# Mutating a minibinder against dihydroneopterin aldolase

The starting design was a 64-residue minibinder, modelled with its second helix lying along 7,8-dihydroneopterin aldolase from Halanaerobium. All structures and binding changes described here were computed, and none was measured.

Target: MKNSIALNEMIFYAYHGVRECEKEQGQRFILNFKAEVDFEAAAVNDDLNKTVSYSEVYKVIRKIVEGNKYDLLESLAYKIICDLFTEFSLLDEIEIEVKKPMVPIPGILSSASVKMSRRRTEVEQNA

Starting design: GNEKEIETLELEVEKLEIEAQQVVLKAEMIQPKSEGDWLDLWAEYIKPDKKVVEIIHKIAELAQ

This is the structural model for those sequences.
Amino acid sequence: MKNSIALNEMIFYAYHGVRECEKEQGQRFILNFKAEVDFEAAAVNDDLNKTVSYSEVYKVIRKIVEGNKYDLLESLAYKIICDLFTEFSLLDEIEIEVKKPMVPIPGILSSASVKMSRRRTEVEQNA
Amino acid sequence: GNEKEIETLELEVEKLEIEAQQVVLKAEMIQPKSEGDWLDLWAEYIKPDKKVVEIIHKIAELAQ
């Protein structure tokens, strides 16, 4: 990813997961977003209309995370990528990481996570 | 303006996170042998977390 924007360590409370305790109690999720944007014209001309608003991306991500209840983090990540491509035409590639820092797995680990990356063309060809 | 309220909320988050960490230490000491016992500890561990996230969002709102 050559030219990118990022939103790091976004924290949400939600009810995603396959276990009944996750669906009932909920837990925090930590998200990392990175996307390729052609913002050359915005940078050259100091023109905010030629780039992507961080706050608008955040609002879309928050609505999806807090407004849905998926079994799989892969499904959550995929929905976020698809909706962001729909809402923000300047995004060419999106990477999403979804972390469960408080995962209910017997064992010693600090988190579980899914990372998904798609180019716009990959998503539009399969739509 | 909101600096004192933010500081109070930050202390409350720290207190709640310490409570959750105490459950982690308990789990490490006991080393529960059944999945049921493990999930009971997880429920105790996660119990304050909704409040923590609510407070984090409140702090962000006050700080803007």
């Amino acid at each position: 990813m050559k030219n990118s924007i990022a939103l790091n360590e976004m924290i949400f409370y939600a009810y995603h997961g396959v276990r009944e305790c996750e669906k009932e109690q909920g837990q925090r999720f930590i998200l990392n977003f990175k996307a390729e944007v052609d913002f050359e014209a915005a940078a050259v001309n100091d023109d905010l209309n030629k780039t992507v608003s961080y706050s608008e991306v955040y609002k879309v991500i928050r609505k999806i995370v807090e407004g849905n209840k998926y079994d799989l983090l892969e499904s959550l990540a995929y929905k976020i990528i698809c909706d962001l491509f729909t809402e923000f035409s300047l995004l060419d590639e999106i990477e999403i990481e979804v972390k469960k820092p408080m995962v209910p797995i017997p064992g010693i680990l600090s988190s579980a996570s899914v990372k998904m990356s798609r180019r716009r063309t990959e998503v539009e060809q399969n739509a | 303006g909101n600096e004192k309220e933010i500081e109070t909320l930050e202390l409350e988050v720290e207190k709640l996170e310490i409570e959750a960490q105490q459950v982690v230490l308990k789990a490490e000491m006991i080393q529960p042998k059944s999945e049921g016992d493990w999930l009971d500890l997880w429920a105790e561990y996660i119990k304050p977390d909704k409040k923590v996230v609510e407070i984090i969002h409140k702090i962000a709102e006050l700080a803007q």

At one end of that helix, binder Glu35, Trp38, Leu39 and Trp42 met the target around Arg19 and the loop from Met102 to Pro106. Further along, binder Asp49, Lys50, Val53 and His57 followed the target strands carrying Tyr13 and Arg28. All mutations were in the binder, and each round was compared with the working design, the best up to that point.

## The strand edge

Round 1. Upon p.His57Leu, the complex was predicted to form less readily. Binder His57 had hydrogen-bonded to the target's Ile11 backbone and to Arg62. Leucine's side chain can make neither bond, a plausible cause, although the variant could not be placed reliably on the target. The starting design stayed.

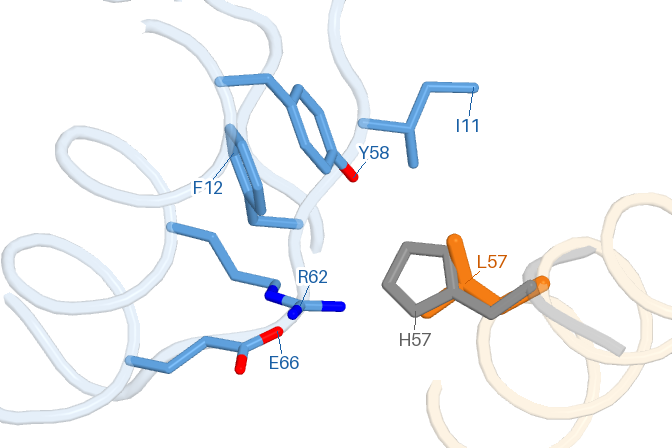
The p.His57Leu site, with the old side chain gray, the new one orange and target residues, including Ile11 and Arg62, blue. The close-ups each come from a single predicted structure, whose polar contacts are dashed; the text follows the consensus of the predictions, so the two can differ.

Round 2. For the p.Val53Phe variant, predicted binding strength shrank sharply. Binder Val53 had nestled among target Ile11, Phe12, Tyr13 and Arg28. A phenyl ring may have been too bulky there, but no trustworthy bound structure emerged to confirm this. The mutation was dropped.

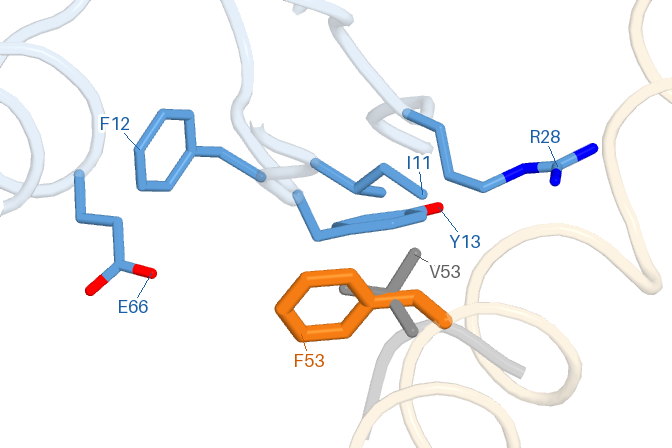
The p.Val53Phe site with target Ile11, Phe12, Tyr13 and Arg28.

## The middle of the binding helix

Round 3. The computed outcome of p.Gly1Asn with p.Ala43Tyr was a much more stable complex. Binder position 1 had no lasting target contact before or after. Unlike alanine, Tyr43 rested against target Cys21 and Gln25. Binder Glu17 gained a salt bridge to target Arg28, and binder Leu39 reached target Cys21, while binder Trp42 and Tyr45 lost some packing. Neither mutation could be credited alone, and both entered the working design.

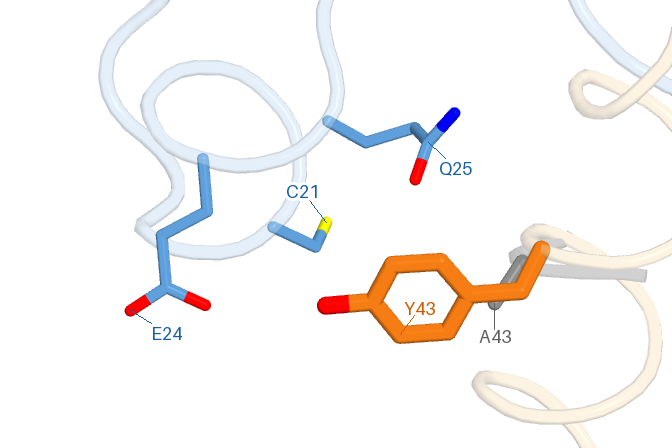
The p.Ala43Tyr site with target Cys21, Glu24 and Gln25.

Round 4. When introduced into this binder, p.Ile46Gln improved predicted binding. In the working design, isoleucine had touched only target Gln27, whereas glutamine also reached Gln25. An amide may suit these polar neighbours, though reach and shape could matter as much. Binder Trp42 regained target Gln27, while the salt bridge from binder Glu17 was among the contacts lost. The mutation was kept.

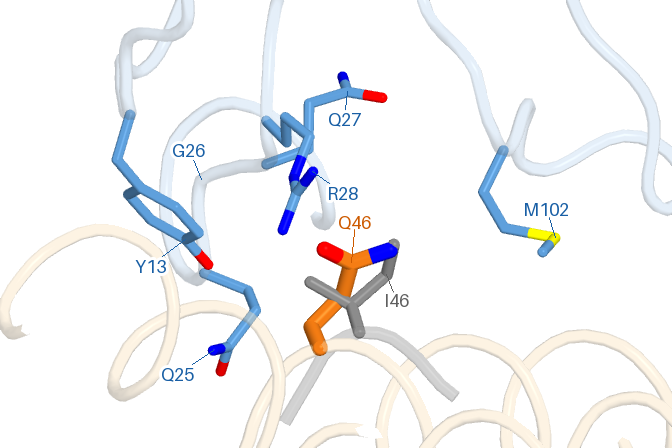
The p.Ile46Gln site with target Tyr13, Gln25 and Gln27.

Round 5. Upon p.Pro32Gln and p.Tyr43Asp, the modelled complex formed far less readily. Binder loop position 32 held no steady contact either way, and Asp43 only grazed target Cys21 and Gln25, where tyrosine had rested. A negative charge near target Glu24 may have been unfavorable, or losing proline may have loosened the binder's loop. The pair was discarded.

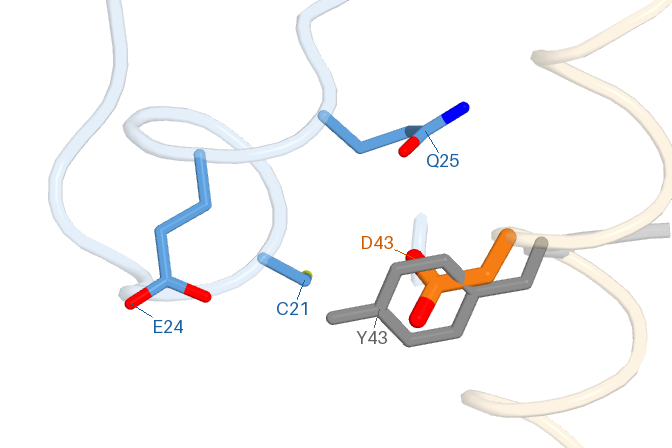
The p.Tyr43Asp site with target Cys21, Glu24 and Gln25.

Round 6. For the variant with p.Tyr43Ala and p.Glu61Asp, predicted binding strength persisted at about the same level. Alanine lost target Cys21 and scarcely reached Gln25, while binder position 61 stayed out of the interface. Binder Leu39 shifted from target Cys21 to Pro104. Neither mutation was adopted.

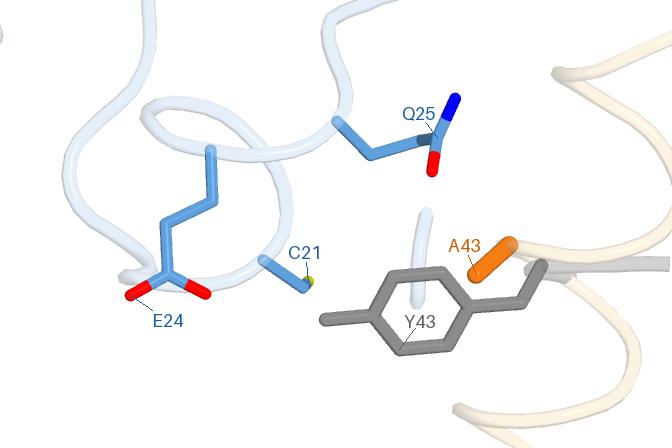
The p.Tyr43Ala site with target Cys21, Glu24 and Gln25.

Round 7. The computed outcome of p.Asp49Thr with p.Lys50Arg was a less stable complex. Threonine touched target Arg28 but lacked aspartate's salt bridge to it. Arginine preserved lysine's packing against target Tyr13 and hydrogen bond to Tyr15. The lost charge pair seemed the likelier cause, although binder Glu17 picked up a bridge to target Arg28 and the mutations were not separated. Both were dropped.

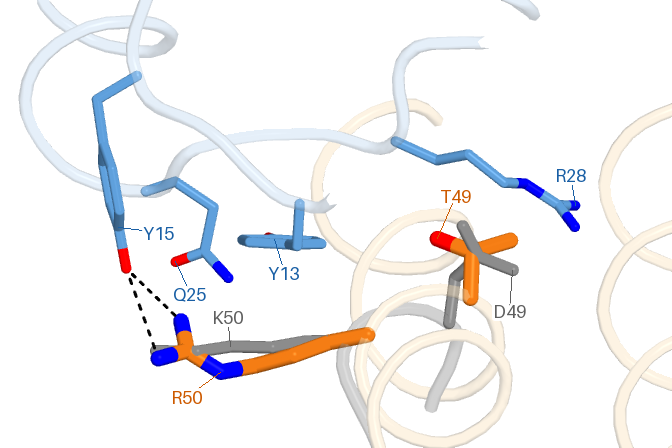
The p.Asp49Thr and p.Lys50Arg sites with target Tyr13, Tyr15 and Arg28.

Round 8. Introduced alone, p.Tyr43Ala had essentially no effect on predicted binding. Alanine again gave up target Cys21 and most of the contact with Gln25, and binder Leu39 again moved to target Pro104. The ring therefore looked dispensable in this background, leaving the large gain of round 3 without a clear explanation. The working design retained Tyr43.

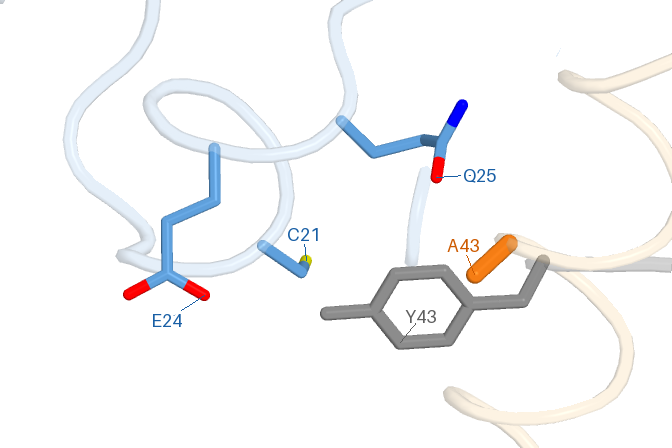
The p.Tyr43Ala site beside target Cys21, Glu24 and Gln25.

## The proline-bearing loop and neighbouring glutamines

Round 9. Upon p.Leu39Tyr and p.Pro48Leu, the complex was predicted to form more readily. Binder Leu39 had touched target Cys21, whereas tyrosine hydrogen-bonded to target Arg19 and lay against Pro106. Binder position 48 made no lasting contact in either form, but removing a proline could have regularized the helix.

Elsewhere, binder Met29 reached target Met102, and binder Gln46 gained a backbone hydrogen bond with target Tyr13. Binder Glu35 lost its salt bridge to target Arg19, and binder Trp42 left target Glu22. Both mutations were carried forward, their separate contributions unknown.

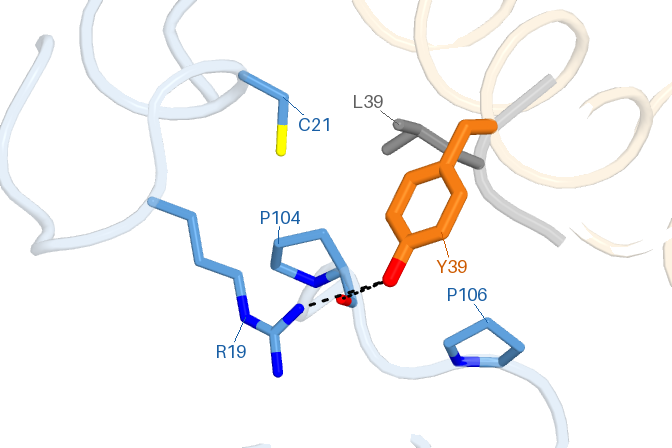
The p.Leu39Tyr site with target Arg19, Cys21 and Pro106.

Round 10. For the p.Trp42Phe variant, predicted binding strength fell steeply. Tryptophan had spanned target Cys21, Gln25, Gln27 and Pro104 while hydrogen-bonding to the Met102 backbone. Phenylalanine touched only target Met102, Val103 and Pro104. Its smaller ring has no hydrogen-bond donor and apparently could not tie the two sides of this site together. Tryptophan stayed.

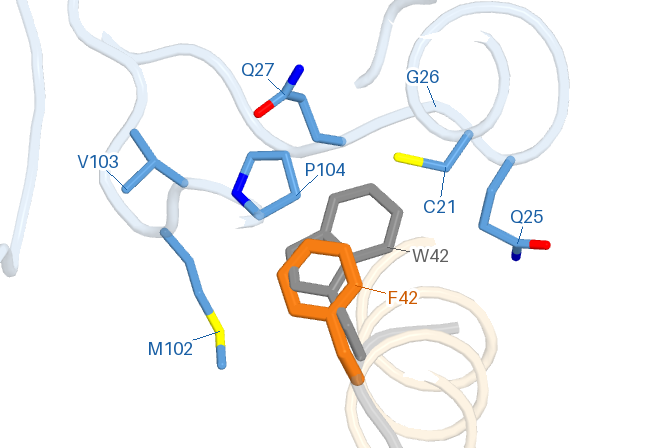
The p.Trp42Phe site with target Cys21, Gln25, Gln27, Met102 and Pro104.

Round 11. Together, p.Glu35Asp and p.Gln46Asn left the computed stability of the complex about unchanged. Binder Glu35 had only brushed target Pro106, so aspartate had little to lose by falling out of contact. Asparagine kept glutamine's backbone hydrogen bond with target Tyr13 and its packing against Gln25 and Gln27, suggesting that a shorter amide sufficed. Neither was adopted.

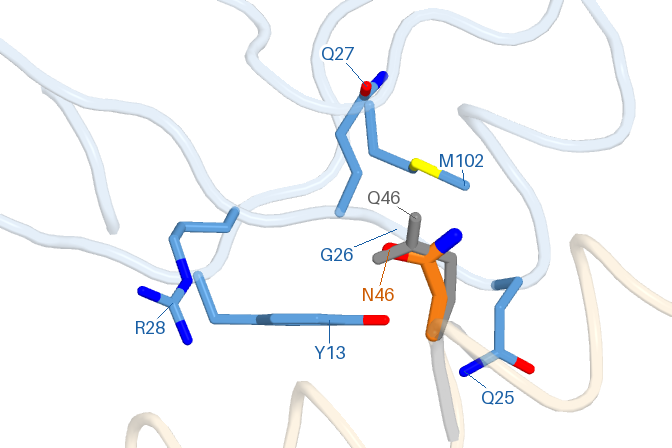
The p.Gln46Asn site with target Tyr13, Gln25 and Gln27.

Round 12. When introduced into the updated working design, p.Tyr43Ala had no appreciable effect on predicted binding. Tyrosine by then also hydrogen-bonded to target Glu24. Alanine lost that bond and target Cys21 but still touched Gln25, while binder Trp42 regained target Glu22. The hydrogen bond appeared expendable, and the working design stood.

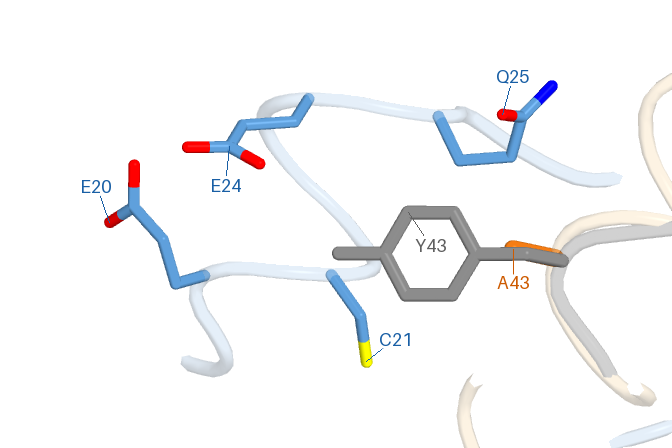
The p.Tyr43Ala site with target Glu20, Cys21, Glu24 and Gln25.

Round 13. Upon p.Trp38Tyr and p.Trp42Tyr, the modelled complex formed less readily. Binder Tyr38 kept target Pro104 and Pro106 but lost Ile105. Binder Tyr42 kept target Cys21 and Pro104 but lost Gln25, Gln27 and the bond to the Met102 backbone. Either smaller ring could have contributed by covering less surface, and both were rejected.

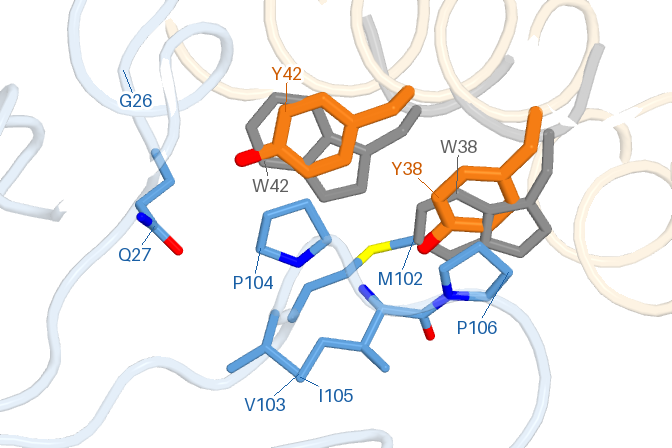
The p.Trp38Tyr and p.Trp42Tyr sites with target Met102, Pro104, Ile105 and Pro106.

Round 14. For the p.Gln46Met variant, predicted binding strength held roughly steady. Methionine preserved the backbone hydrogen bond with target Tyr13 and the contacts with Gln25 and Gln27, and added Met102. An amide was thus not required, and the advantage over isoleucine in round 4 may have come from removing a branch close to the backbone. Glutamine remained.

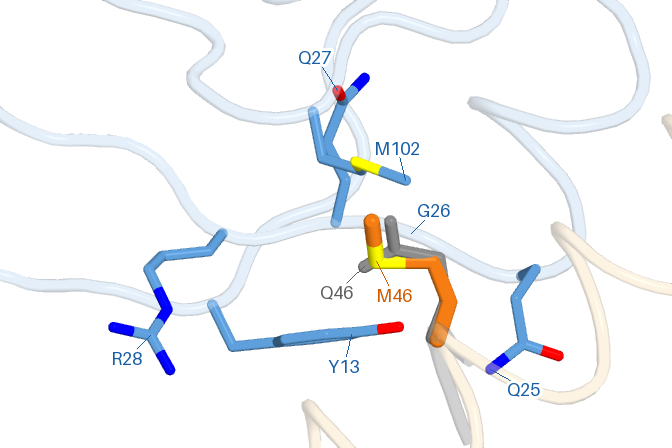
The p.Gln46Met site with target Tyr13, Gln25, Gln27 and Met102.

Round 15. The computed outcome of p.Tyr43Asn was a complex of similar stability. Asparagine touched target Gln25 but lost Cys21 and the bond to Glu24. Since it is about the size of aspartate, the setback in round 5 more likely reflected charge or the accompanying loop mutation than a missing ring. The mutation was not kept.

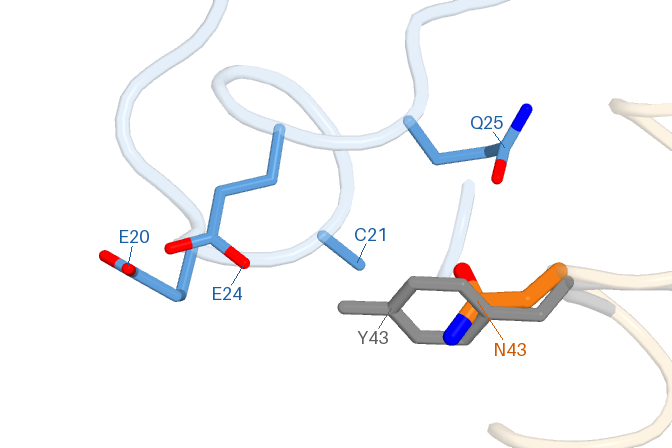
The p.Tyr43Asn site with target Cys21, Glu24 and Gln25.

Round 16. Introduced together, p.Trp42Tyr and p.Asp49Glu severely impaired predicted binding. Glutamate maintained aspartate's packing and salt bridge with target Arg28, whereas tyrosine again lost target Gln25, Gln27 and the Met102 backbone bond. That pointed toward binder position 42, though a cost from the longer acid could not be excluded. Both were discarded.

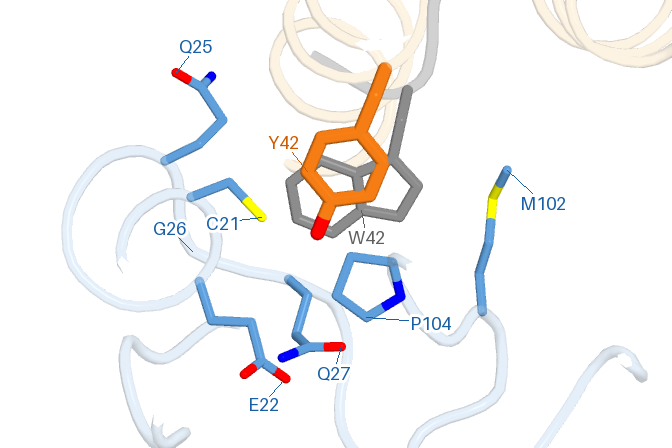
The p.Trp42Tyr site with target Cys21, Gln25, Gln27, Met102 and Pro104.

Round 17. Upon p.Lys26Met and p.Trp42Met, the complex was predicted to form far less readily. In the binder's first helix, position 26 traded a faint contact with target Met102 for packing against Pro104. Binder Met42 reached only target Val103, losing all of tryptophan's contacts. Binder Trp38 also lost target Pro106, and binder Tyr39 its bond to target Arg19, suggesting that the surrounding patch had loosened. The pair was dropped.

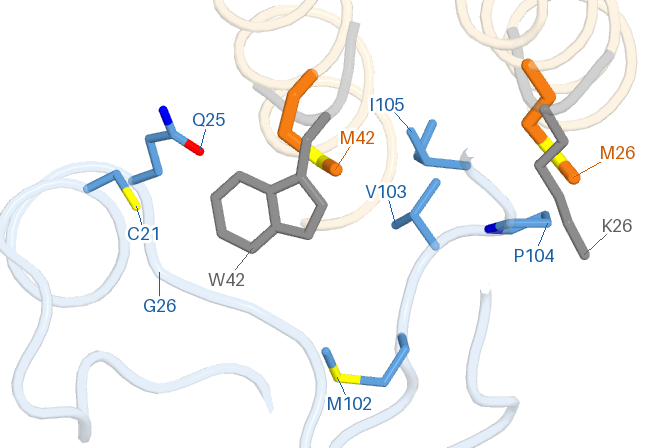
The p.Lys26Met and p.Trp42Met sites with target Met102, Val103 and Pro104.

Round 18. For the variant with p.Trp38Leu and p.Lys47His, predicted binding strength shrank. Leucine, like tryptophan, met target Pro104, Ile105 and Pro106, and histidine, like lysine, only skimmed target Gln25. Binder Tyr39 lost target Pro106, but binder Lys26, Ile30 and Pro32 gained contacts along the same loop. The contacts did not readily explain the decline, and neither mutation was kept.

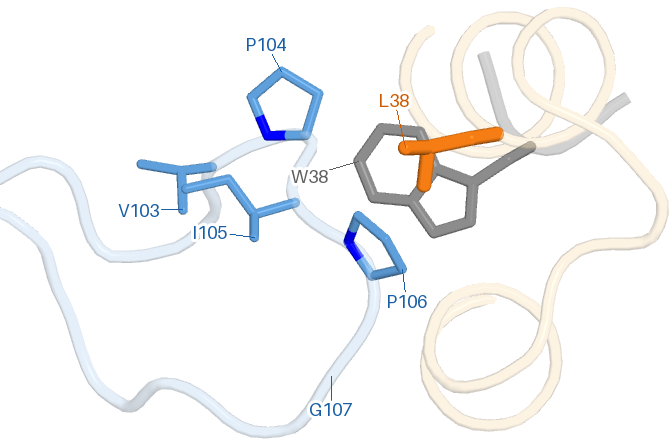
The p.Trp38Leu site with target Pro104, Ile105 and Pro106.

## The whole interface

The best design was the one from round 9, carrying p.Gly1Asn, p.Leu39Tyr, p.Ala43Tyr, p.Ile46Gln and p.Pro48Leu. It was predicted to bind far better than the start, and its interface was modelled with confidence.

Final design: NNEKEIETLELEVEKLEIEAQQVVLKAEMIQPKSEGDWYDLWYEYQKLDKKVVEIIHKIAELAQ

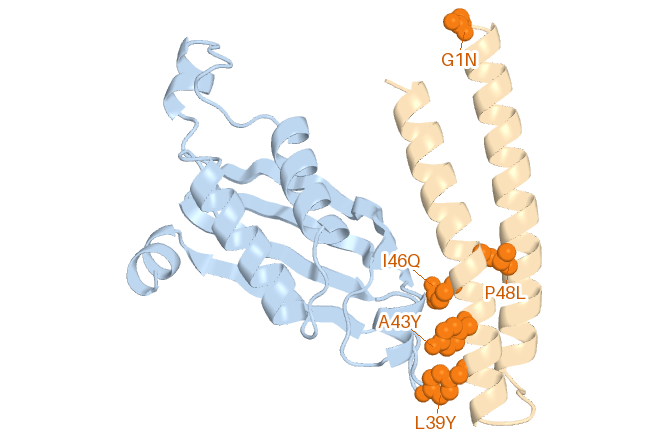
The whole final complex, with the target pale blue, the binder pale orange and side chains that differ from the start as orange spheres.

The predictions most clearly favored tryptophan at binder position 42, reaching from target Cys21, Gln25 and Gln27 to Pro104 and bonding to the Met102 backbone. Every variant with phenylalanine, tyrosine or methionine there fared worse. On the less direct evidence of paired mutations, they also favored binder Trp38 against the target loop, binder Tyr39 beside target Arg19, binder Asp49 opposite target Arg28, and leucine over proline at binder position 48.

At the strand edge, the predictions favored the binder's compact Val53 over bulky phenylalanine and its hydrogen-bonding His57 over leucine. Binder position 46 did better with glutamine than isoleucine and also accepted methionine or asparagine. Binder position 43 tolerated tyrosine, alanine or asparagine, while aspartate there, close to target Glu24, remained a suspected liability to avoid.